The target is the response regulator ArlR from Spirochaetota, possibly just one domain of it: MNILVVEDEHSLARMIEVELLLQNMNVEVCYDGKSALASAIEKKFDLVILDWILPDIEGIEVCRILRSKGLQTPIIMITARQEVSFEVRGLTEGADDFIVKPFDIEQLVARIHAVMRRASAQKGALPKTVINSLVIDPATKAVYDNGQRVHITKKEFEILMLLLANRGKVVTKEEIYLSVWGKDVHIEEGAIAVHIKAIRDKLKGLKIENVRGFGYMIENSEQEIPQENS

The starting design is a 78-residue minibinder: MSPEILARIADAKRQLLEMREWVIARNSPDAEEQLEDIDTYLYYLNRHGEGPDYNEEDMEEAIQAAFGLIARLKRLQQ

Structure prediction before any mutation:
């Protein structure tokens, strides 16, 4: 995990850097907004930690510029200001989280993990997925076949998205139950098979393989390992 | 398809339709999801064994799933 730390106070920047290195993260430190913009544009980071107060430009302006350039890298703002108006401004400009000084370094690490968990969930759900004549839109939870909307239930969509997120790998029946029905729920035997059949019938261009005794899979087009249907 | 499987399908469909009416009348916050489940099972059972690709094992799973859902919904009536 590659982190950009943007903090003009050298002692704080060093403390953050040391802790993140102890967490097995790769860290680059910038001490002003100009160098932060240059680095964030030139290199790929998984997350940016960005102080609001910087010597050349405000951190909120750095955030706004990065978003205007289409960079979706998660940003955690560090601020001494506790006023709700600054949090609202930051979220409006595209920051993902805030932490108020003084903070415990463990609080920062926890927020990094929370933000990365949210970002990973979003990256796993493409804005739209195209498979043959099918267009699958996670934002509207809709499926289109040759431009015509196909009626699909909430559970059918959730199963579909789980299989697509794991394309080329077998998703076990237990994984499907936990993801779609949740923990500690006893669901009738064969429930998954019924919903899978409904998906197959509604979405003819989609091939869902039943790996008997293990689970279900949607195959990759180019990197598939061939599996016999049985 | 065997007469025994056909009879079980007919029984499952009849009971699902009864539960469907109960879910509508109850109108709980879960009603929409419960109706979607019922209608999904009815959809499958109505299309059973059509064409050359009939699979008895898959039909048995669907029948078992339908009776399982019926049992689960009946527990909510109690």
């Amino acid at each position: 995990m590659n982190i950009l730390v943007v903090e003009d106070e050298h002692s704080l920047a060093r403390m953050i850097e040391v802790e993140l290195l102890l967490q097995n993260m790769n860290v680059e430190v910038c001490y002003d907004g100009k160098s932060a913009l240059a680095s964030a544009i030139e290199k790929k980071f998984d997350l940016v930690i960005l102080d609001w107060i910087l010597p050349d430009i405000e951190g909120i302006e750095v955030c706004r510029i990065l978003r205007s350039k289409g960079l979706q890298t998660p940003i955690i703002m560090i601020t001494a200001r506790q006023e709700v108006s600054f949090e609202v401004r930051g979220l409006t400009e595209g920051a993902d989280d805030f932490i108020v000084k003084p903070f415990d370094i463990e609080q920062l690490v926890a927020r990094i993990h929370a933000v990365m968990r949210r970002a990973s969930a979003q990256k796993g759900a493409l804005p739209k997925t195209v498979i043959n004549s099918l267009v699958i839109d996670p934002a509207t939870k809709a499926v289109y076949d040759n431009g015509q909307r196909v009626h699909i239930t909430k559970k059918e969509f959730e199963i579909l998205m789980l299989l697509l997120a794991n394309r080329g790998k077998v998703v076990t029946k237990e994984e499907i139950y936990l993801s779609v029905w949740g923990k500690d729920v006893h669901i009738e035997e064969g429930a998954i098979a019924v919903h899978i059949k409904a998906i197959r019938d509604k979405l003819k261009g989609l091939k869902i393989e039943n790996v008997r005794g293990f689970g279900y899979m949607i195959e990759n087009s180019e990197q598939e390992i061939p599996q016999e249907n049985s | 398809m065997s007469p025994e499987i056909l009879a079980r399908i007919a029984d499952a469909k009849r009971q699902l339709l009864e539960m469907r009416e109960w879910v509508i009348a109850r109108n709980s916050p879960d009603a929409e999801e419960q109706l979607e489940d019922i209608d999904t099972y009815l959809y499958y059972l109505n299309r059973h064994g059509e064409g050359p690709d009939y699979n008895e094992e898959d039909m048995e799973e669907a029948i078992q799933a339908a009776f399982g859902l019926i049992a689960r919904l009946k527990r909510l009536q109690q």

The site is a patch of target helices and loops, with charged K155, E188, K197 and D201 around G190, V194 and H195. The binder meets it mainly with helices 2 and 3. Nothing is measured in a lab: both structures and outcomes are computed.

## Position 61

What does E to D at binder position 61 do? The design scores far above the start and becomes the current lead. In helix 3, E61 only grazes the target, whereas D61 rests against target G190 and A193. The shorter side chain probably fits these small residues better. Binder E33 also gains a salt bridge to target K154.

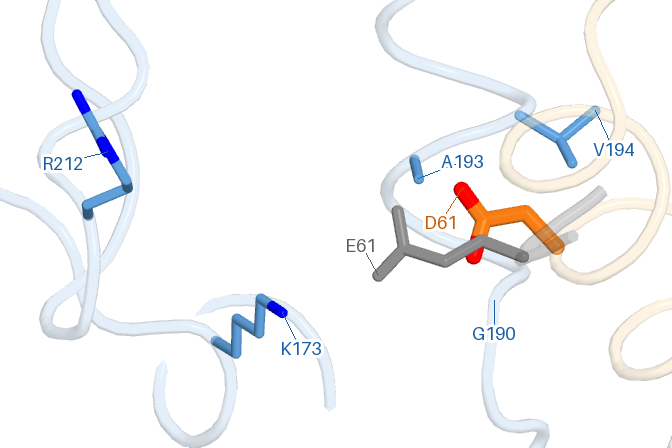
E to D at position 61, old side chain gray and new orange, with target K173, G190, A193, V194 and R212 in blue. In every panel, a dashed line is a polar contact in that particular model; the text follows the consensus of the predictions, so the two can differ.

## Alanine at 72

How does R to A at position 72 fare? The calculation strongly disfavors it. R72, in helix 3, forms a salt bridge with target E188, despite lying near the target's positive K155. Alanine makes no lasting contact, so the missing bridge is the likely cost.

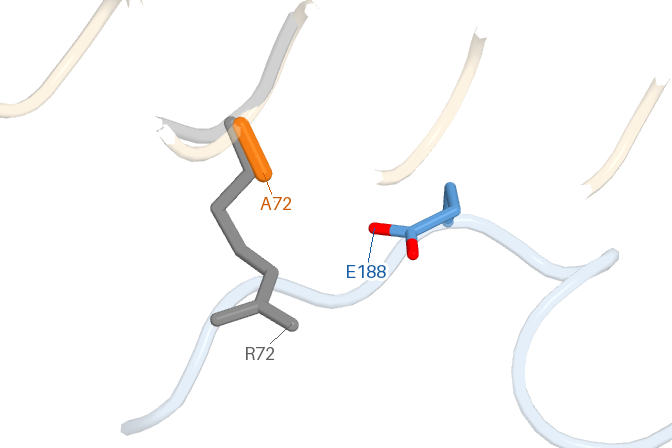
R to A at position 72 near target E188, with the old binder overlaid on the new pose.

## Positions 19, 31, 51 and 72

What about M to Q at position 19, A to S at 31, G to E at 51 and R to E at 72? Together they score below the current lead. The first three positions hold no steady target contact before or after, while E72 gives up the bridge to target E188. That is a plausible cause, though the effects are mixed together.

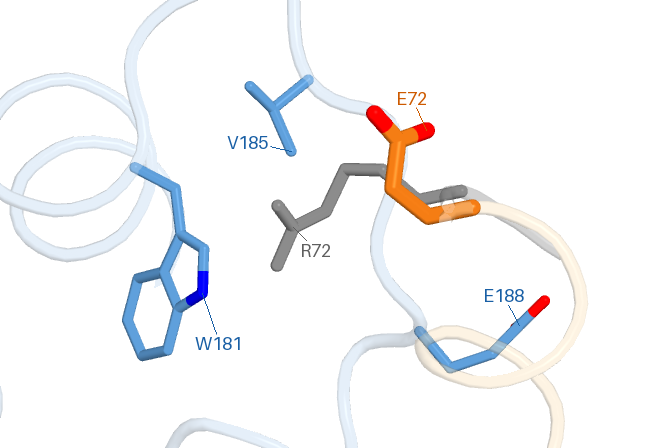
R to E at position 72, with target W181, V185 and E188.

## Positions 41, 44, 61 and 62

What follows from Y to W at position 41, Y to F at 44, D to E at 61 and A to S at 62? The design scores far below the current lead. Both tyrosines, in helix 2, lie against target V194 and form hydrogen bonds nearby. The new binder cannot be placed reliably, so its contacts offer no explanation, but it does undo the favored replacement at 61.

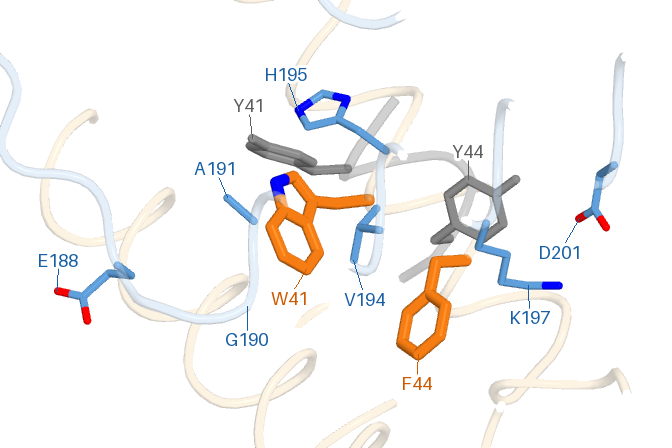
Y to W at position 41 and Y to F at 44, with target E188, G190, A191, V194, H195, K197 and D201.

## Glutamine at 72

Where does R to Q at position 72 land? Far below the current lead. Glutamine is polar but uncharged, and the bridge to target E188 disappears. The binder also shifts, and its Y41 loses a hydrogen bond to target H195.

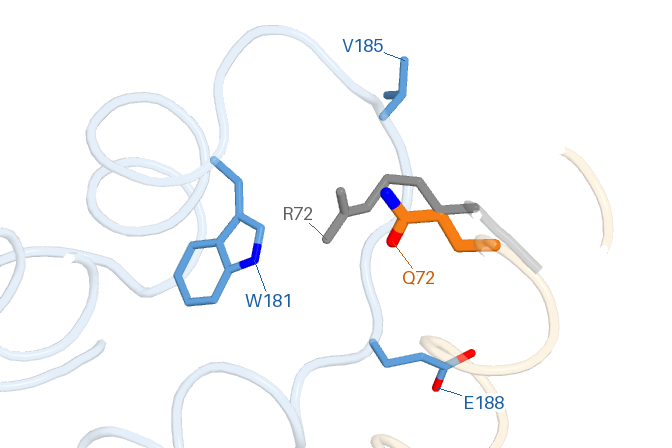
R to Q at position 72, with target W181, V185 and E188.

## Positions 36, 53, 61 and 64

How about E to H at position 36, D to Q at 53, D to M at 61 and Q to R at 64? This set is heavily disfavored. All four original residues touch the target, at T153 and K154, K197, G190 and A193, and E189 respectively. No trustworthy pose emerges afterward, and no single replacement can be blamed.

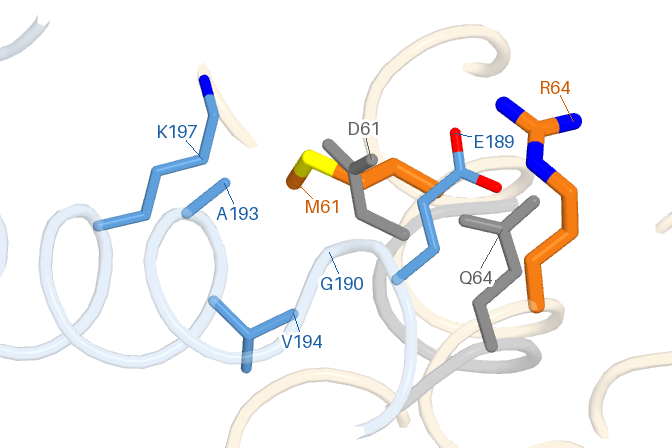
D to M at position 61 and Q to R at 64, with target E189, G190, A193, V194 and K197.

## Position 31

Does A to S at position 31 matter alone? It scores about level with the current lead, which stays. Neither side chain engages the target from this spot in helix 2.

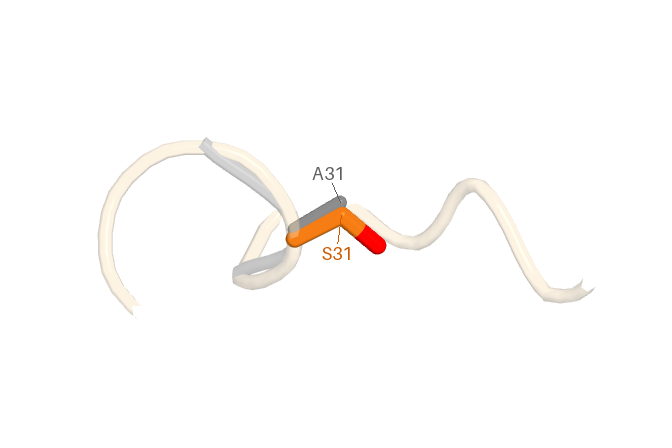
A to S at position 31, with the old binder overlaid on the new pose and no target residue close enough to draw.

## Glutamate at 72

What does R to E at position 72 do by itself? It scores far below the current lead. A negative side chain cannot bridge to target E188 and may repel it. The earlier combination containing E72 suffers less, so its other replacements seem to soften the loss.

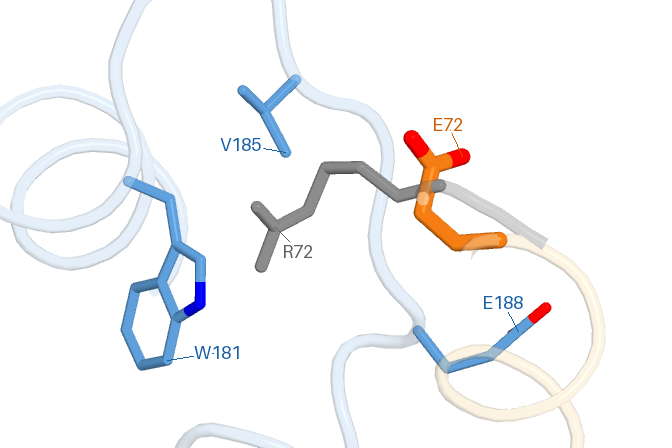
R to E at position 72, with target W181, V185 and E188.

## Position 51

How does G to D at position 51 compare? The calculation has no clear preference, so the current lead stands. Glycine in this loop has no stable target contact. Aspartate bridges to target K197 but also approaches the target's negative D201, and the two effects may cancel.

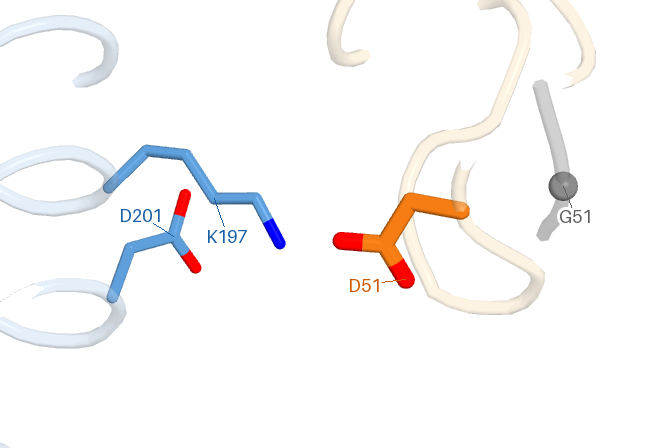
G to D at position 51, with target K197 and D201.

## Position 63

What comes of I to L at position 63? It roughly ties with the current lead and is not kept. Neither residue holds on to the target from helix 3. A salt bridge appears between binder E57 and target R212, without evident benefit.

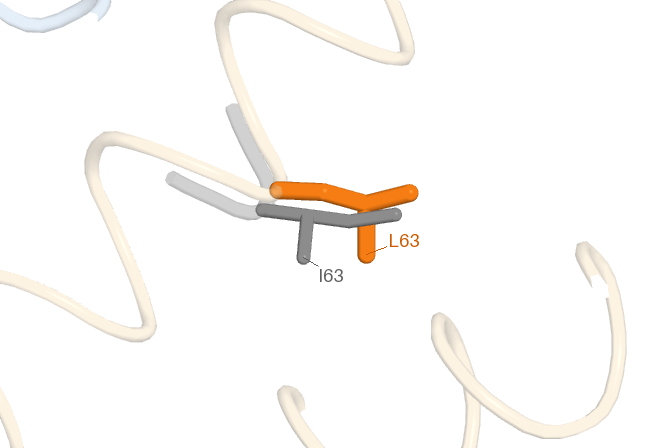
I to L at position 63, with no target residue near enough to draw.

## Phenylalanine at 72

And R to F at position 72? It is strongly disfavored by the calculation. The ring finds no lasting contact to replace the bridge to target E188. As with glutamine, the binder shifts and its Y41 loses the hydrogen bond to target H195.

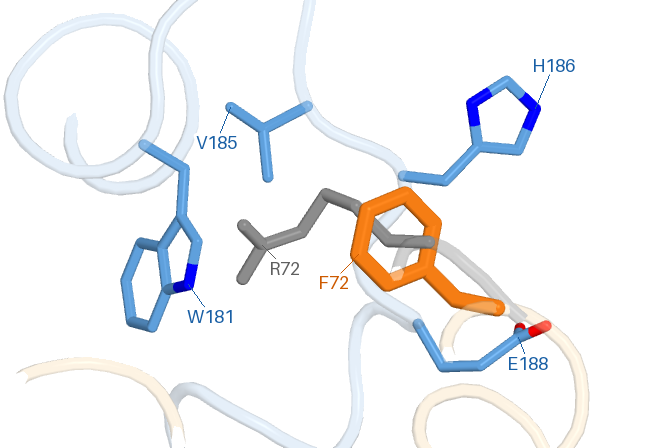
R to F at position 72, with target W181, V185, H186 and E188.

## Positions 33, 36, 40 and 65

What happens with E to D at position 33, E to N at 36, T to L at 40 and A to K at 65? The design falls far below the current lead, with no reliable pose. Beforehand, binder E33 bridges to target K154 and K155, while binder A65 sits against target A191 and shares a backbone hydrogen bond with target E189. Lysine may crowd that close approach, but it is not tested alone.

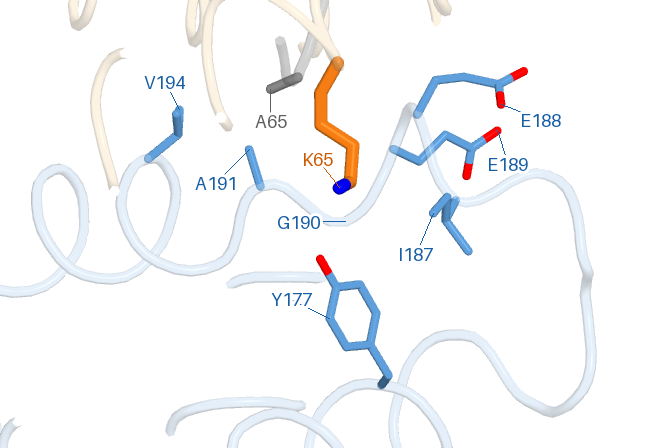
A to K at position 65, with target Y177, I187, E188, E189, G190, A191 and V194.

## Positions 26, 54, 61 and 72

How do R to Y at position 26, Y to L at 54, D to F at 61 and R to E at 72 fare? They score far below the current lead. Position 26 stays off the interface, L54 loses the tyrosine's contact with target K197, and F61 only brushes target G190. E72, already costly alone, could account for much of the drop.

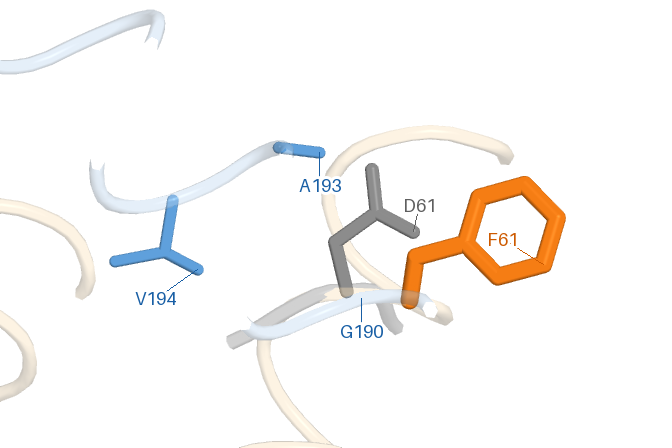
D to F at position 61, with target G190, A193 and V194.

## Position 44

What is the effect of Y to W at position 44? The calculation disfavors it. Tryptophan still covers target V194, K197 and A198, but loses the tyrosine's hydrogen bonds to target D201 and the A198 backbone. The hydroxyl appears to supply something a larger ring cannot.

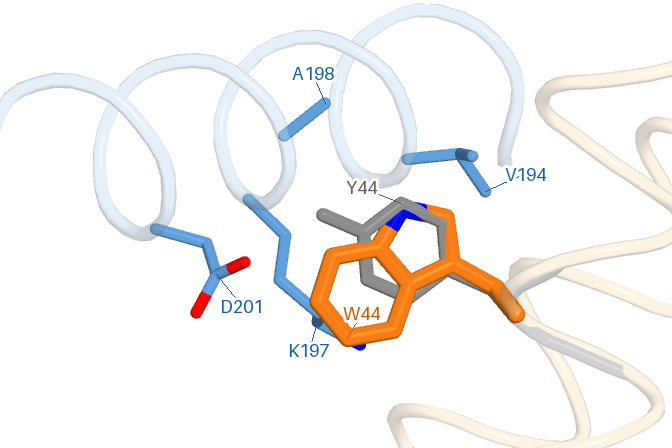
Y to W at position 44, with target V194, K197, A198 and D201 and the old binder overlaid on the new pose.

## Position 36

Does E to Q at position 36 make a difference? It scores about the same, leaving the current lead in place. Both helix 2 residues lean on target T153 and hydrogen-bond to the backbone of target K154, neither of which requires a charge.

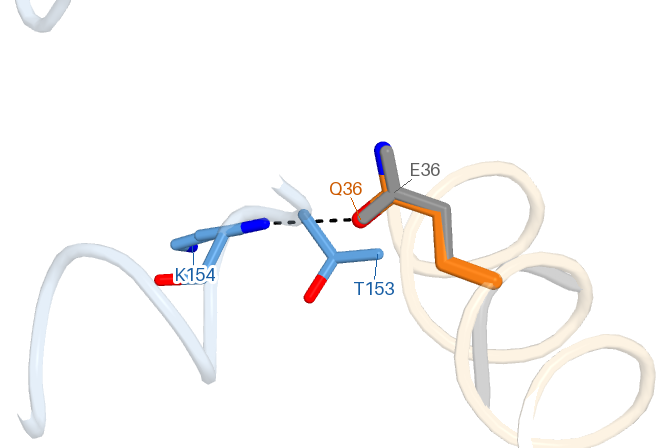
E to Q at position 36, with target T153 and K154.

## Positions 48, 58, 64 and 72

What about H to P at position 48, D to F at 58, Q to N at 64 and R to Q at 72? This design scores above the current lead and takes its place, carrying all four forward. In helix 3, D58 hardly reaches target K197, whereas F58 lies against both K197 and V194. Loop residue P48 stays off the interface, N64 keeps the contact with target E189, and Q72 only skims target V185 and E188.

Binder Y41 gains a hydrogen bond to target E188, and binder D53 a salt bridge to target K197. These and the new nonpolar contact may offset Q72, which is strongly disfavored alone, but no one replacement can take the credit.

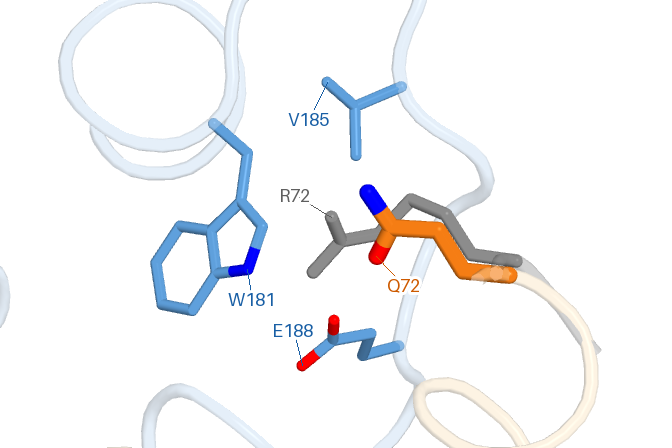
R to Q at position 72, with target W181, V185 and E188.

## Position 57

Where does E to F at position 57 land? Below the current lead. E57, in helix 3, lightly touches target R212, and phenylalanine finds no steady partner. Binder D53 and Y54 also let go of target K197, so the cost may be indirect.

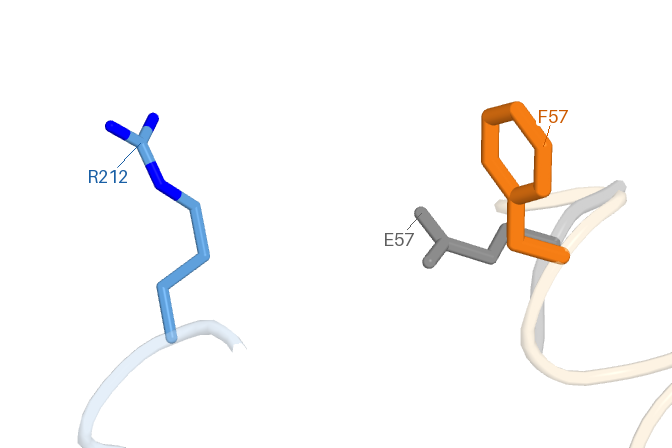
E to F at position 57, with target R212.

## What this target wants

The best design combines E to D at position 61 with H to P at 48, D to F at 58, Q to N at 64 and R to Q at 72. It scores far above the start, with a confidently predicted interface.

Its sequence is: MSPEILARIADAKRQLLEMREWVIARNSPDAEEQLEDIDTYLYYLNRPGEGPDYNEEFMEDAINAAFGLIAQLKRLQQ

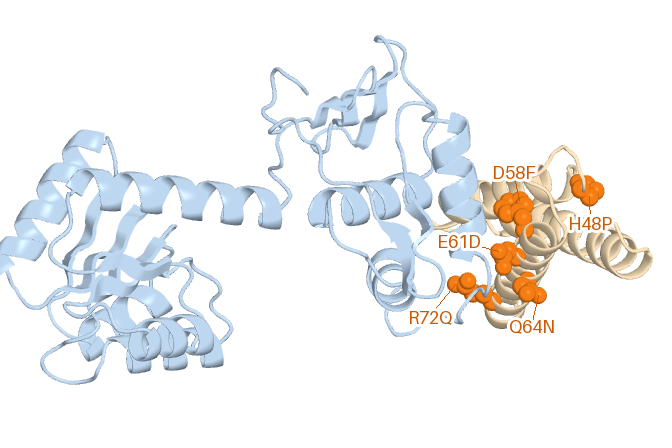
The final complex, target pale blue and binder pale orange, with side chains that differ from the start as orange spheres.

The predictions favor an aromatic center over target V194: binder Y41 and Y44, which also hydrogen-bond to target E188, H195 and D201, joined by F58. Along target E189 to A193, they favor compact binder residues, most clearly D61, with N64 and A65 alongside.

At the edges, the favored design pairs acidic E33, D37 and D53 with target lysines 154, 155 and 197, while position 36 accepts glutamate or glutamine. Target E188 seems to need a polar partner, either binder R72 or, in the final design, Y41.

The calculations argue against longer side chains at 61, tryptophan at 44, phenylalanine at 57, and removing R72 without compensating changes elsewhere.